The target is a bacterial DUF4258 domain-containing protein.

Target sequence: MVKIVWSDYIQYRATLRGFDLEQIEEILRFSAEKYYDSATSRLVVVGKHNNDLVLIPYEENPDLIMPVTIHVTTRQQVRFRLKTGRFVIYESYKNDLF

Starting antibody Fv, numbered sequentially along each chain: VH: QVQLQQSGPELVRPGASVKMSCKASGYTFTFGNIHWVKQRPGQALEWIGMIDLRILEETLNQKFRGKATLNVDKSSNTAYMQLSSLTSEDSAVYYCARLDDEETYWGQGTTLTVSS VL: DIQMTQSPASLSASVGETVTITCRASENIGNYLTWYQQKQGKSPQLLVYNANNLAEGVPSRFSGSGSGTQFSLKINSLQPEDFGGYFCQHGLISPFTFGGGTKLEVK

Backbone model:
């Protein structure tokens, strides 16, 4: 399995705000809802954490996934970012996975 | 401590090209983007463009297409901007910046003077 | 492109006064608006991100508000160090344009 690198910041935020690292890991590994954020040039994955919708900016290479932070979001906010072009569907974003 | 250190002032002739640099310390250019911004004396800031640090692709303000070219050398942790076909309208201070919400950092600026 | 209209272009005020600077976006930008302070001869410094979040080290007399197309920066009880330039910038989609700026001068 791809290694997840947990920064001090994401661990701090998870502890302070009650995010469960195991649920974050599940979202990072298994959620199919991925975007490219054209404003920050970062990858983003969306998933459920308990009853909340969360948005997790992350970085990746073939060996690693590195979550940056985590935010509670809503379907309306995600739709707004898609409508405006701020979020781009991950598979239509051309990246250099090779 | 994150710092963006820009190259020194440039005095160039019209029609020439110039390449200025932006070196990061305390921060490695692996992910995210670096922005470039122009400010003429006493005027507002103009967004020139940005470069995606992962795939090394630029996004330019249409006003600067053909004028500016953005690059990054990851081995030296340095971003570059080249300006071509210089005119007096290009005389300005140019900033590089990381603009990521609370992780916002600006370089000190590079002064470009285009003079005959 | 999204245009940012900032007003006023210049503003005179005394120490202790409260002032408000505004930015209007030509399109709905959600809360993706940033305020910067710029002192003469210096690079911009972050004041407020995402419309209403104060950056680290920014005094609580600064506050940002607004969403959609209308945004404000309020400075309560002006201090001598608050005089200088102020700019907004949207962060929704490129080009990430700036407002025209406000020069805040001592009366």
């Amino acid at each position: 399995m791809v290694k997840i690198v947990w920064s001090d910041y994401i661990q701090y935020r998870a502890t302070l705000r009650g995010f469960d690292l195991e649920q974050i890991e599940e979202i990072l590994r298994f959620s199919a809802e991925k975007y490219y954020d054209s404003a920050t040039s970062r990858l983003v994955v969306v998933g459920k954490h308990n009853n909340d919708l969360v948005l997790i900016p992350y970085e990746e290479n073939p060996d690693l996934i590195m979550p940056v932070t985590i935010h509670v979001t809503t379907r309306q906010q995600v739709r707004f970012r898609l409508k405006t072009g701020r979020f781009v569907i991950y598979e239509s974003y051309k990246n250099d996975l090779f | 401590q994150v710092q963006l250190q820009q190259s020194g002032p440039e005095l160039v002739r019209p029609g020439a090209s110039v390449k200025m640099s932006c070196k990061a310390s305390g921060y490695t250019f692996t992910f995210g983007n670096i922005h470039w911004v122009k400010q003429r004396p006493g005027q507002a800031l103009e967004w020139i463009g940005m470069i995606d640090l992962r795939i090394l692709e630029e996004t330019l303000n249409q006003k600067f297409r053909g004028k500016a070219t953005l690059n990054v050398d990851k081995s030296s942790n340095t971003a570059y901007m080249q300006l071509s076909s210089l005119t007096s309208e290009d005389s300005a201070v140019y900033y590089c910046a990381r603009l990521d919400d609370e992780e916002t950092y600006w370089g000190q600026g590079t002064t470009l003077t285009v003079s005959s | 492109d999204i245009q940012m209209t900032q007003s006023p272009a210049s503003l005179s005020a005394s120490v202790g006064e409260t002032v408000t600077i505004t930015c209007r976006a030509s399109e709905n930008i959600g809360n993706y608006l940033t305020w910067y302070q710029q002192k003469q001869g210096k690079s911009p410094q972050l004041l407020v991100y995402n419309a209403n979040n104060l950056a680290e080290g920014v005094p609580s007399r600064f506050s940002g508000s607004g969403s959609g197309t209308q945004f404000s920066l309020k400075i309560n009880s002006l201090q001598p160090e608050d005089f200088g330039g102020y700019f907004c910038q949207h962060g929704l989609i490129s080009p990430f344009t700036f407002g025209g700026g406000t020069k805040l001068e001592v009366k």

All structures and binding outcomes here are computed predictions, with no measured affinities behind them.

## Candidate 1

What does heavy N33D, in CDR-H1, do to the starting design?

Result: It is predicted to weaken binding greatly. Heavy Asn33 hydrogen-bonds to target Ser41 and the backbone of Ala39, whereas the Asp variant cannot be placed reliably. Aspartate has a similar shape but brings a charge and no donor group, so the site probably needs the neutral amide.

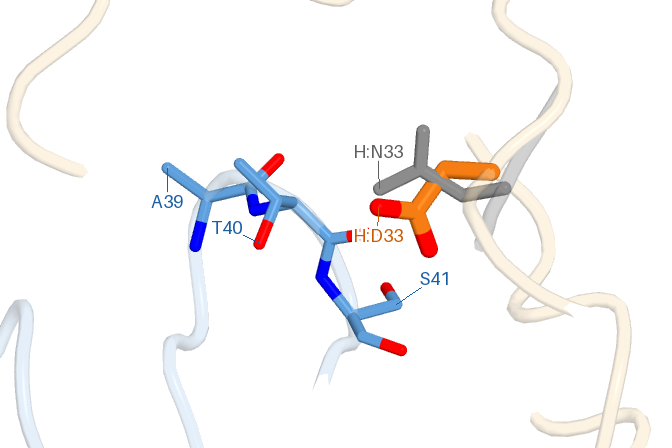
Heavy N33D, laid onto the earlier pose, beside target Ala39, Thr40 and Ser41 (old side chain gray, new orange, target blue). Each close-up shows one of several predicted models, with close polar atoms joined by dashes; the text counts only contacts that most of the models share.

## Candidate 2

How does heavy G32S + light I29S fare?

Result: The calculation strongly disfavors it, and the pose is uncertain. Heavy Gly32 only grazes target Thr40, Ser41, Arg42 and Glu59, and light Ile29 grazes target Phe80. Such faint contacts do not explain the loss; either residue may help shape its loop.

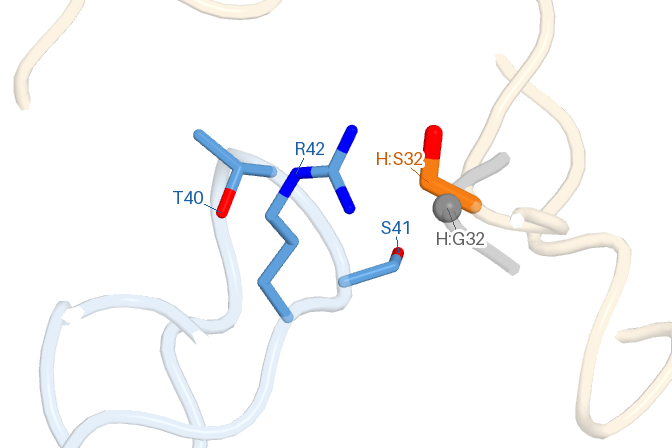
Heavy G32S near target Thr40, Ser41 and Arg42.

## Candidate 3

What follows from heavy G32A + light G91L?

Result: It is inferior by the score. Heavy Ala32 rests against target Ser41, and light Leu91 keeps glycine's backbone hydrogen bond to target Arg86. Contacts also appear elsewhere, so the loss has no obvious cause, though both candidates replacing heavy Gly32 suffer.

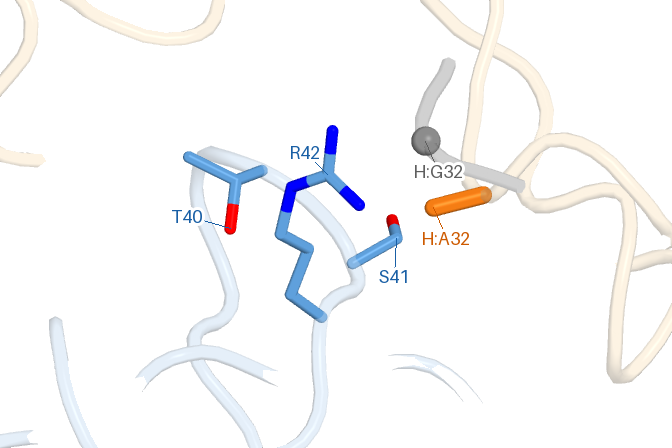
Heavy G32A near target Thr40, Ser41 and Arg42.

## Candidate 4

How does heavy E103L + light G91S compare?

Result: It is predicted to bind more tightly and becomes the baseline. In CDR-H3, Glu103 hardly reaches target Arg42, whereas Leu103 packs against Tyr9 on a target helix, a plausible hydrophobic gain. Light Ser91 preserves the backbone bond to target Arg86. New hydrogen bonds also join heavy Glu102 to target Thr69 and light Glu56 to target Tyr12. Neither replacement can claim the credit alone.

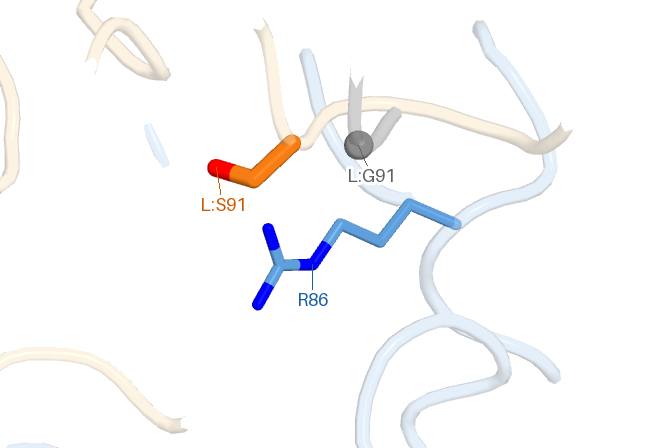
Light G91S beside target Arg86.

## Candidate 5

What about heavy N33S + D52G + E102G with light S91N?

Result: The modelled interaction gets weaker. Heavy Ser33 loses the hydrogen bonds to target Ala39, Thr40 and Ser41, and heavy Gly52 those to target Tyr36 and Ser41. Heavy Gly102 gives up bonds to target Tyr9, Thr69 and His71 and a salt bridge with Arg13. Light Asn91 keeps its backbone bond, so the shortened heavy side chains are the likelier cause.

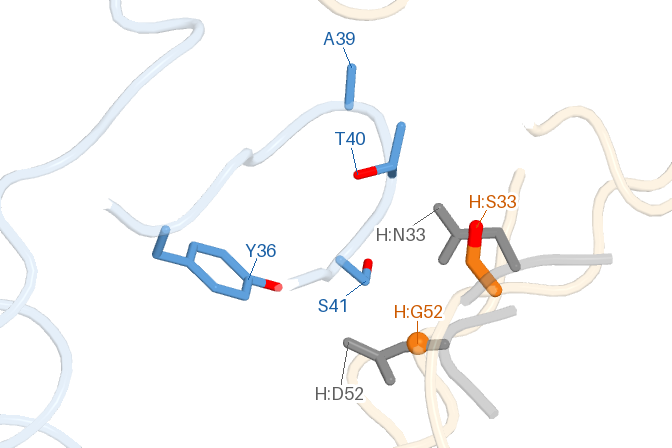
Heavy N33S + D52G near target Tyr36, Ala39, Thr40 and Ser41.

## Candidate 6

What comes of heavy R54K + I55K + E102D with light N50L?

Result: The calculation favors it, and all four replacements enter the baseline. Heavy Asp102 keeps glutamate's hydrogen bonds and salt bridge, and its shorter side chain packs against target Thr69 and His71 instead of Tyr9. In CDR-H2, Lys54 loses arginine's bond to target Tyr93, but Lys55 lies against target Tyr93 and Leu97, where isoleucine had no lasting contact. Light Leu50 newly meets target His71. The added packing may explain the gain, though individual shares are unknown.

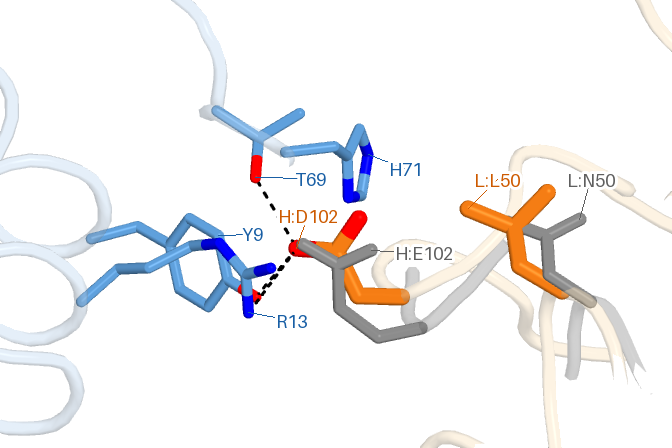
Heavy E102D + light N50L with target Tyr9, Arg13, Thr69 and His71.

## Candidate 7

How does heavy L103N + light Y49R perform?

Result: It is predicted to bind more weakly. Heavy Asn103 loses leucine's packing against target Tyr9 and Thr69. Light Tyr49, a framework residue, hydrogen-bonds to target Arg13 and Arg17 and leans on His71; its replacement only brushes His71. A positive charge probably suits this arginine-rich helix poorly, though either replacement could be responsible.

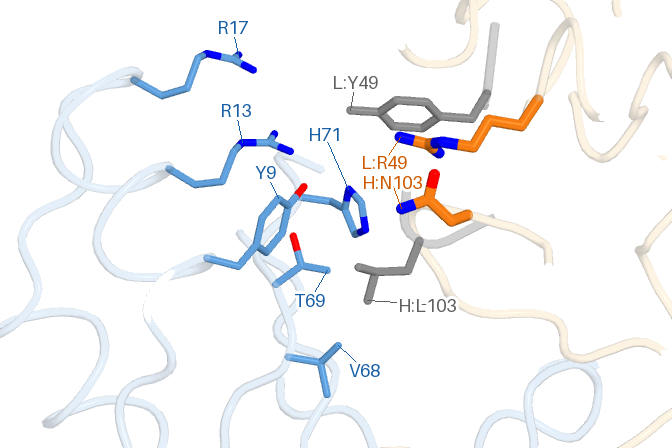
Light Y49R + heavy L103N with target Tyr9, Arg13, Arg17, Val68, Thr69 and His71.

## Candidate 8

What is the effect of heavy D101W, in CDR-H3?

Result: The calculation disfavors it. Heavy Asp101 scarcely meets target His71, while tryptophan packs against target Leu55 and His71. However, light Tyr49 loses its bond to target Arg17. The bulk may disturb neighbors, or the lost negative charge may matter on this basic surface.

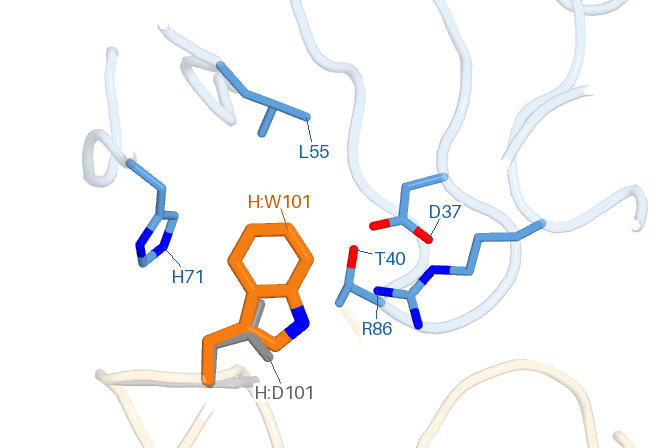
Heavy D101W among target Asp37, Thr40, Leu55, His71 and Arg86.

## Candidate 9

What happens with light S91L, in CDR-L3?

Result: Predicted binding is essentially unchanged, and serine stays. Both residues bond to target Arg86 through the backbone, which probably explains the tolerance. This also points toward heavy G32A as the liability in candidate 3, although the background differs.

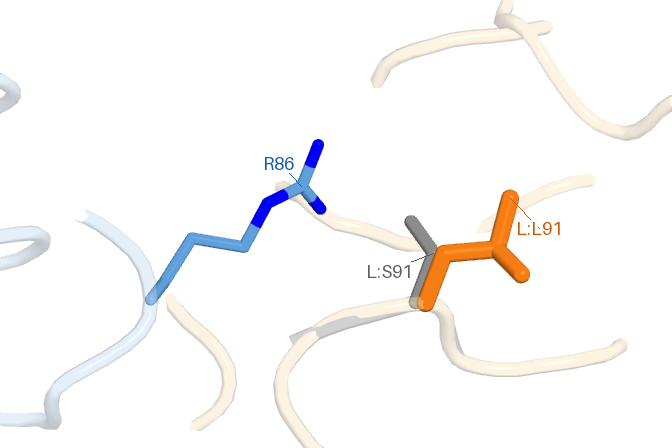
Light S91L beside target Arg86.

## Candidate 10

Where does heavy L103D + light S91G stand?

Result: By the score, it is inferior. Heavy Asp103 trades leucine's packing for a hydrogen bond to target Tyr9 and a salt bridge with Arg13, while light Gly91 keeps the backbone bond. Heavy Asp102 gains a salt bridge with target Arg17 but loses its bonds to Tyr9 and His71, suggesting that the adjacent acids compete. Heavy Asp101 also pairs with target Arg86 but nears the like-charged Asp37.

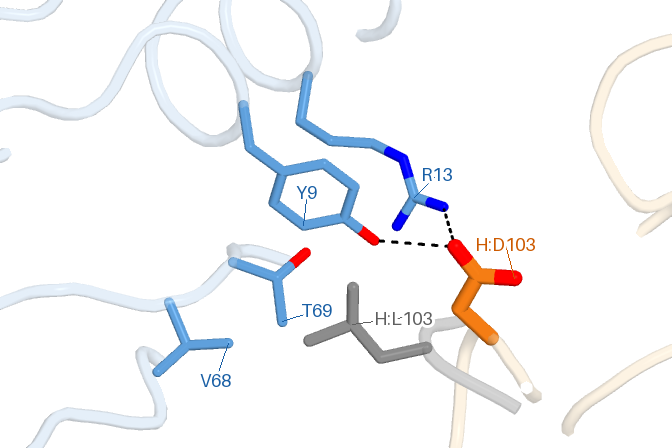
Heavy L103D near target Tyr9, Arg13, Val68 and Thr69.

## Candidate 11

What do heavy F31V + D102N and light N31T + F96Y do together?

Result: The modelled interaction gets much weaker. Heavy Asn102 retains only the bond to target Tyr9, losing Thr69, His71 and the Arg13 salt bridge. Light Thr31 drops asparagine's bond to target Arg81. Heavy Val31 and light Tyr96 still pack against target Glu59 and Ala39, respectively. Neutralizing heavy Asp102 is the leading suspect, but it is not tested alone.

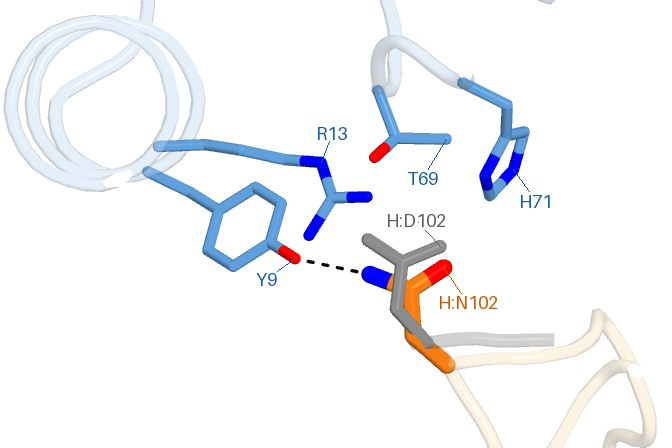
Heavy D102N with target Tyr9, Arg13, Thr69 and His71.

## Candidate 12

How does heavy L103F + light N28I turn out?

Result: The pair is predicted to weaken binding. Heavy Phe103 leaves target Tyr9 and Thr69 and only skims Arg42, while light Ile28 packs against target Phe80 as asparagine does. Hydrophobicity alone seems insufficient at heavy 103; leucine's shape may matter too.

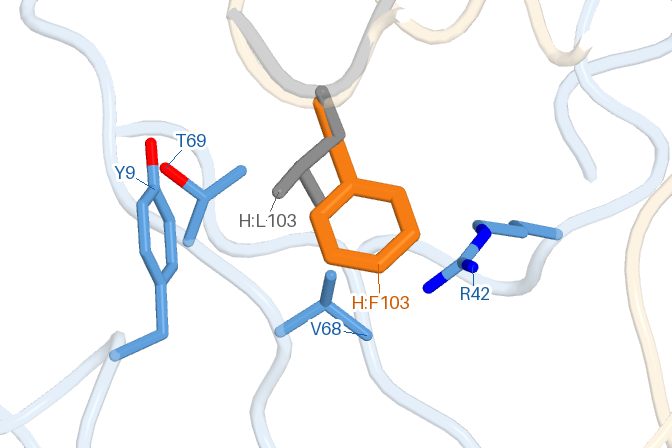
Heavy L103F with target Tyr9, Arg42, Val68 and Thr69.

## Candidate 13

What does light Y32S, in CDR-L1, bring?

Result: It is superior by the score and becomes the baseline. Light Tyr32 bonds to target Arg81 and packs against Arg81 and Arg86; serine instead hydrogen-bonds to Arg86. Light Asn31 now bonds to and packs against target Gln77, and light Leu92 regains contact with target Arg86. Removing the ring probably lets neighboring residues settle closer.

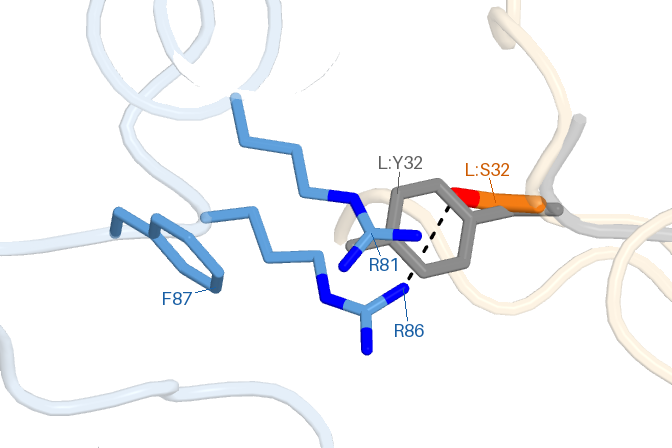
Light Y32S near target Arg81, Arg86 and Phe87.

## Candidate 14

What follows from light L50N, in CDR-L2?

Result: The calculation rates it about even, so leucine stays. Packing against target His71 gives way to a hydrogen bond with target Arg81, while some contacts elsewhere lapse, including light Asn31's bond to target Gln77. The gains and losses appear to cancel.

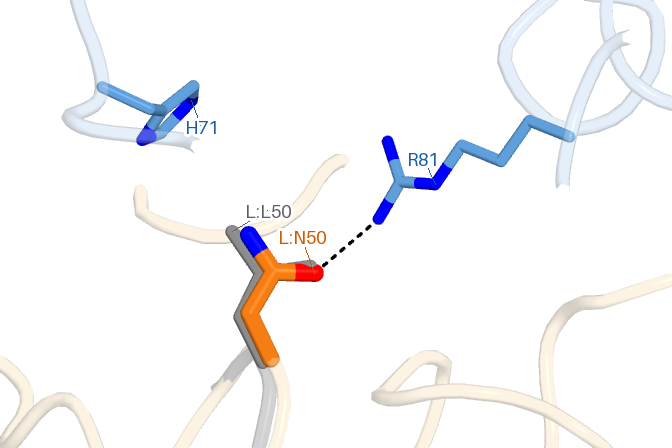
Light L50N with target His71 and Arg81.

## Candidate 15

How does light N28G, in CDR-L1, fare?

Result: The modelled interaction holds roughly steady, and asparagine is retained. Glycine gives up nearly all the packing against target Phe80, so that contact seems to contribute little.

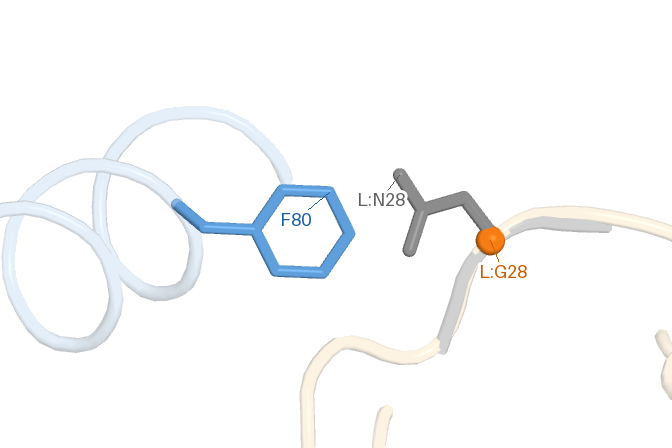
Light N28G beside target Phe80.

## Candidate 16

What about heavy D102E + L103E with light S32Y + S91G?

Result: It is predicted to bind far more weakly. These replacements restore starting residues. Heavy Glu102 loses aspartate's polar network and only grazes target His71, and heavy Glu103 abandons target Tyr9. Light Tyr32 bonds to target Arg81 again, light Gly91 keeps its backbone bond, and light Asn31 loses its bond to target Gln77. Since heavy Glu102 forms the network beside Leu103 after candidate 4, its failure here may reflect its acidic neighbor.

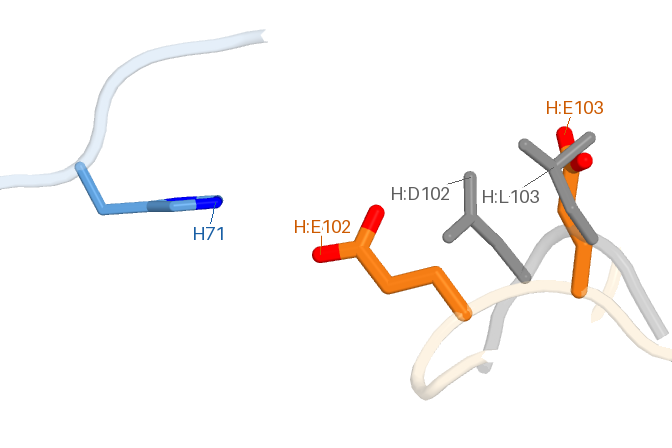
Heavy D102E + L103E near target His71, with the old binder laid onto the new pose.

## Candidate 17

What comes of heavy F31T + light S91G?

Result: It is about level by the score, so the baseline stands. Heavy Phe31 packs against target Glu59 and Met66; threonine instead bonds to target Arg42 and Glu59 through side chain and backbone. Light Gly91 still bonds to target Arg86. Heavy Asn33 loses packing against target Thr40 and Ser41, perhaps offsetting the new bonds.

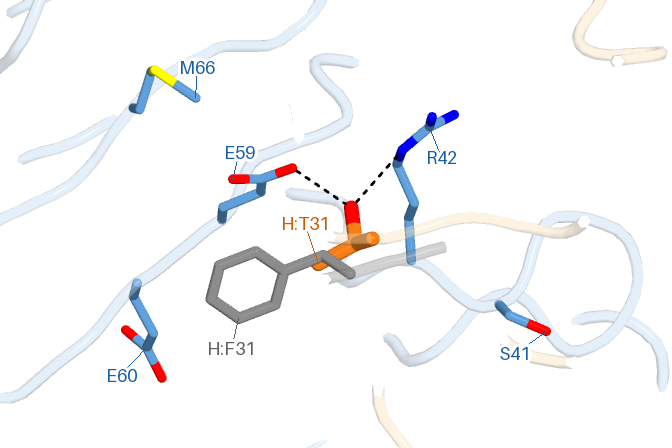
Heavy F31T among target Ser41, Arg42, Glu59, Glu60 and Met66.

## What the predictions favor

The best design is candidate 13, carrying heavy R54K + I55K + E102D + L103L's parent replacement E103L and light Y32S + N50L + G91S. It is far superior to the start by the score, and its modelled interface is confident.

Final sequence: VH: QVQLQQSGPELVRPGASVKMSCKASGYTFTFGNIHWVKQRPGQALEWIGMIDLKKLEETLNQKFRGKATLNVDKSSNTAYMQLSSLTSEDSAVYYCARLDDDLTYWGQGTTLTVSS VL: DIQMTQSPASLSASVGETVTITCRASENIGNSLTWYQQKQGKSPQLLVYLANNLAEGVPSRFSGSGSGTQFSLKINSLQPEDFGGYFCQHSLISPFTFGGGTKLEVK

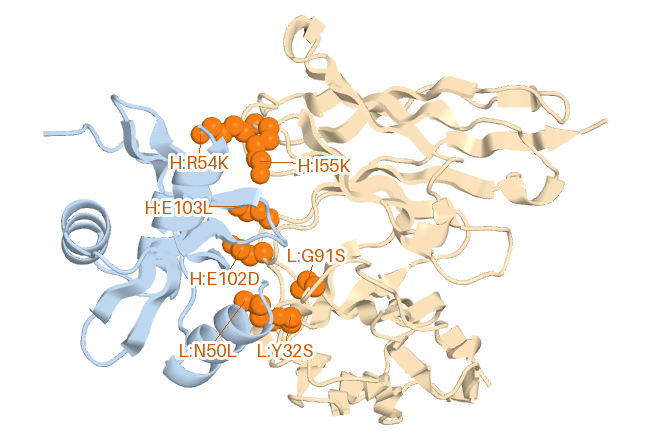
The final complex, with the target pale blue, the binder pale orange and side chains that differ from the start as orange spheres.

The predictions favor an acid at heavy 102, aspartate in the best design, to engage target Tyr9, Arg13, Thr69 and His71, with leucine at heavy 103 against target Tyr9 and tyrosine at light 49 nearby. Around target Ala39 to Arg42, they favor the neutral amide of heavy Asn33, with glycine at heavy 32. Heavy Asp52 and Asp100 add bonds to target Tyr36 and Arg42, respectively.

Target Arg86 is best met by a small polar residue at light 32 and the backbone of light 91, with light Leu92 and Ile93 packing alongside. Light Asn31 bonds to target Gln77 and Arg81. Light 28, 50 and 91, and probably heavy 31, tolerate some variation.

The calculations argue against aspartate at heavy 33, tryptophan at heavy 101 and tyrosine at light 32. With less certainty, because the replacements come in groups, they also disfavor enlarging heavy 32, neutralizing heavy 102, polar or aromatic residues at heavy 103, and arginine at light 49.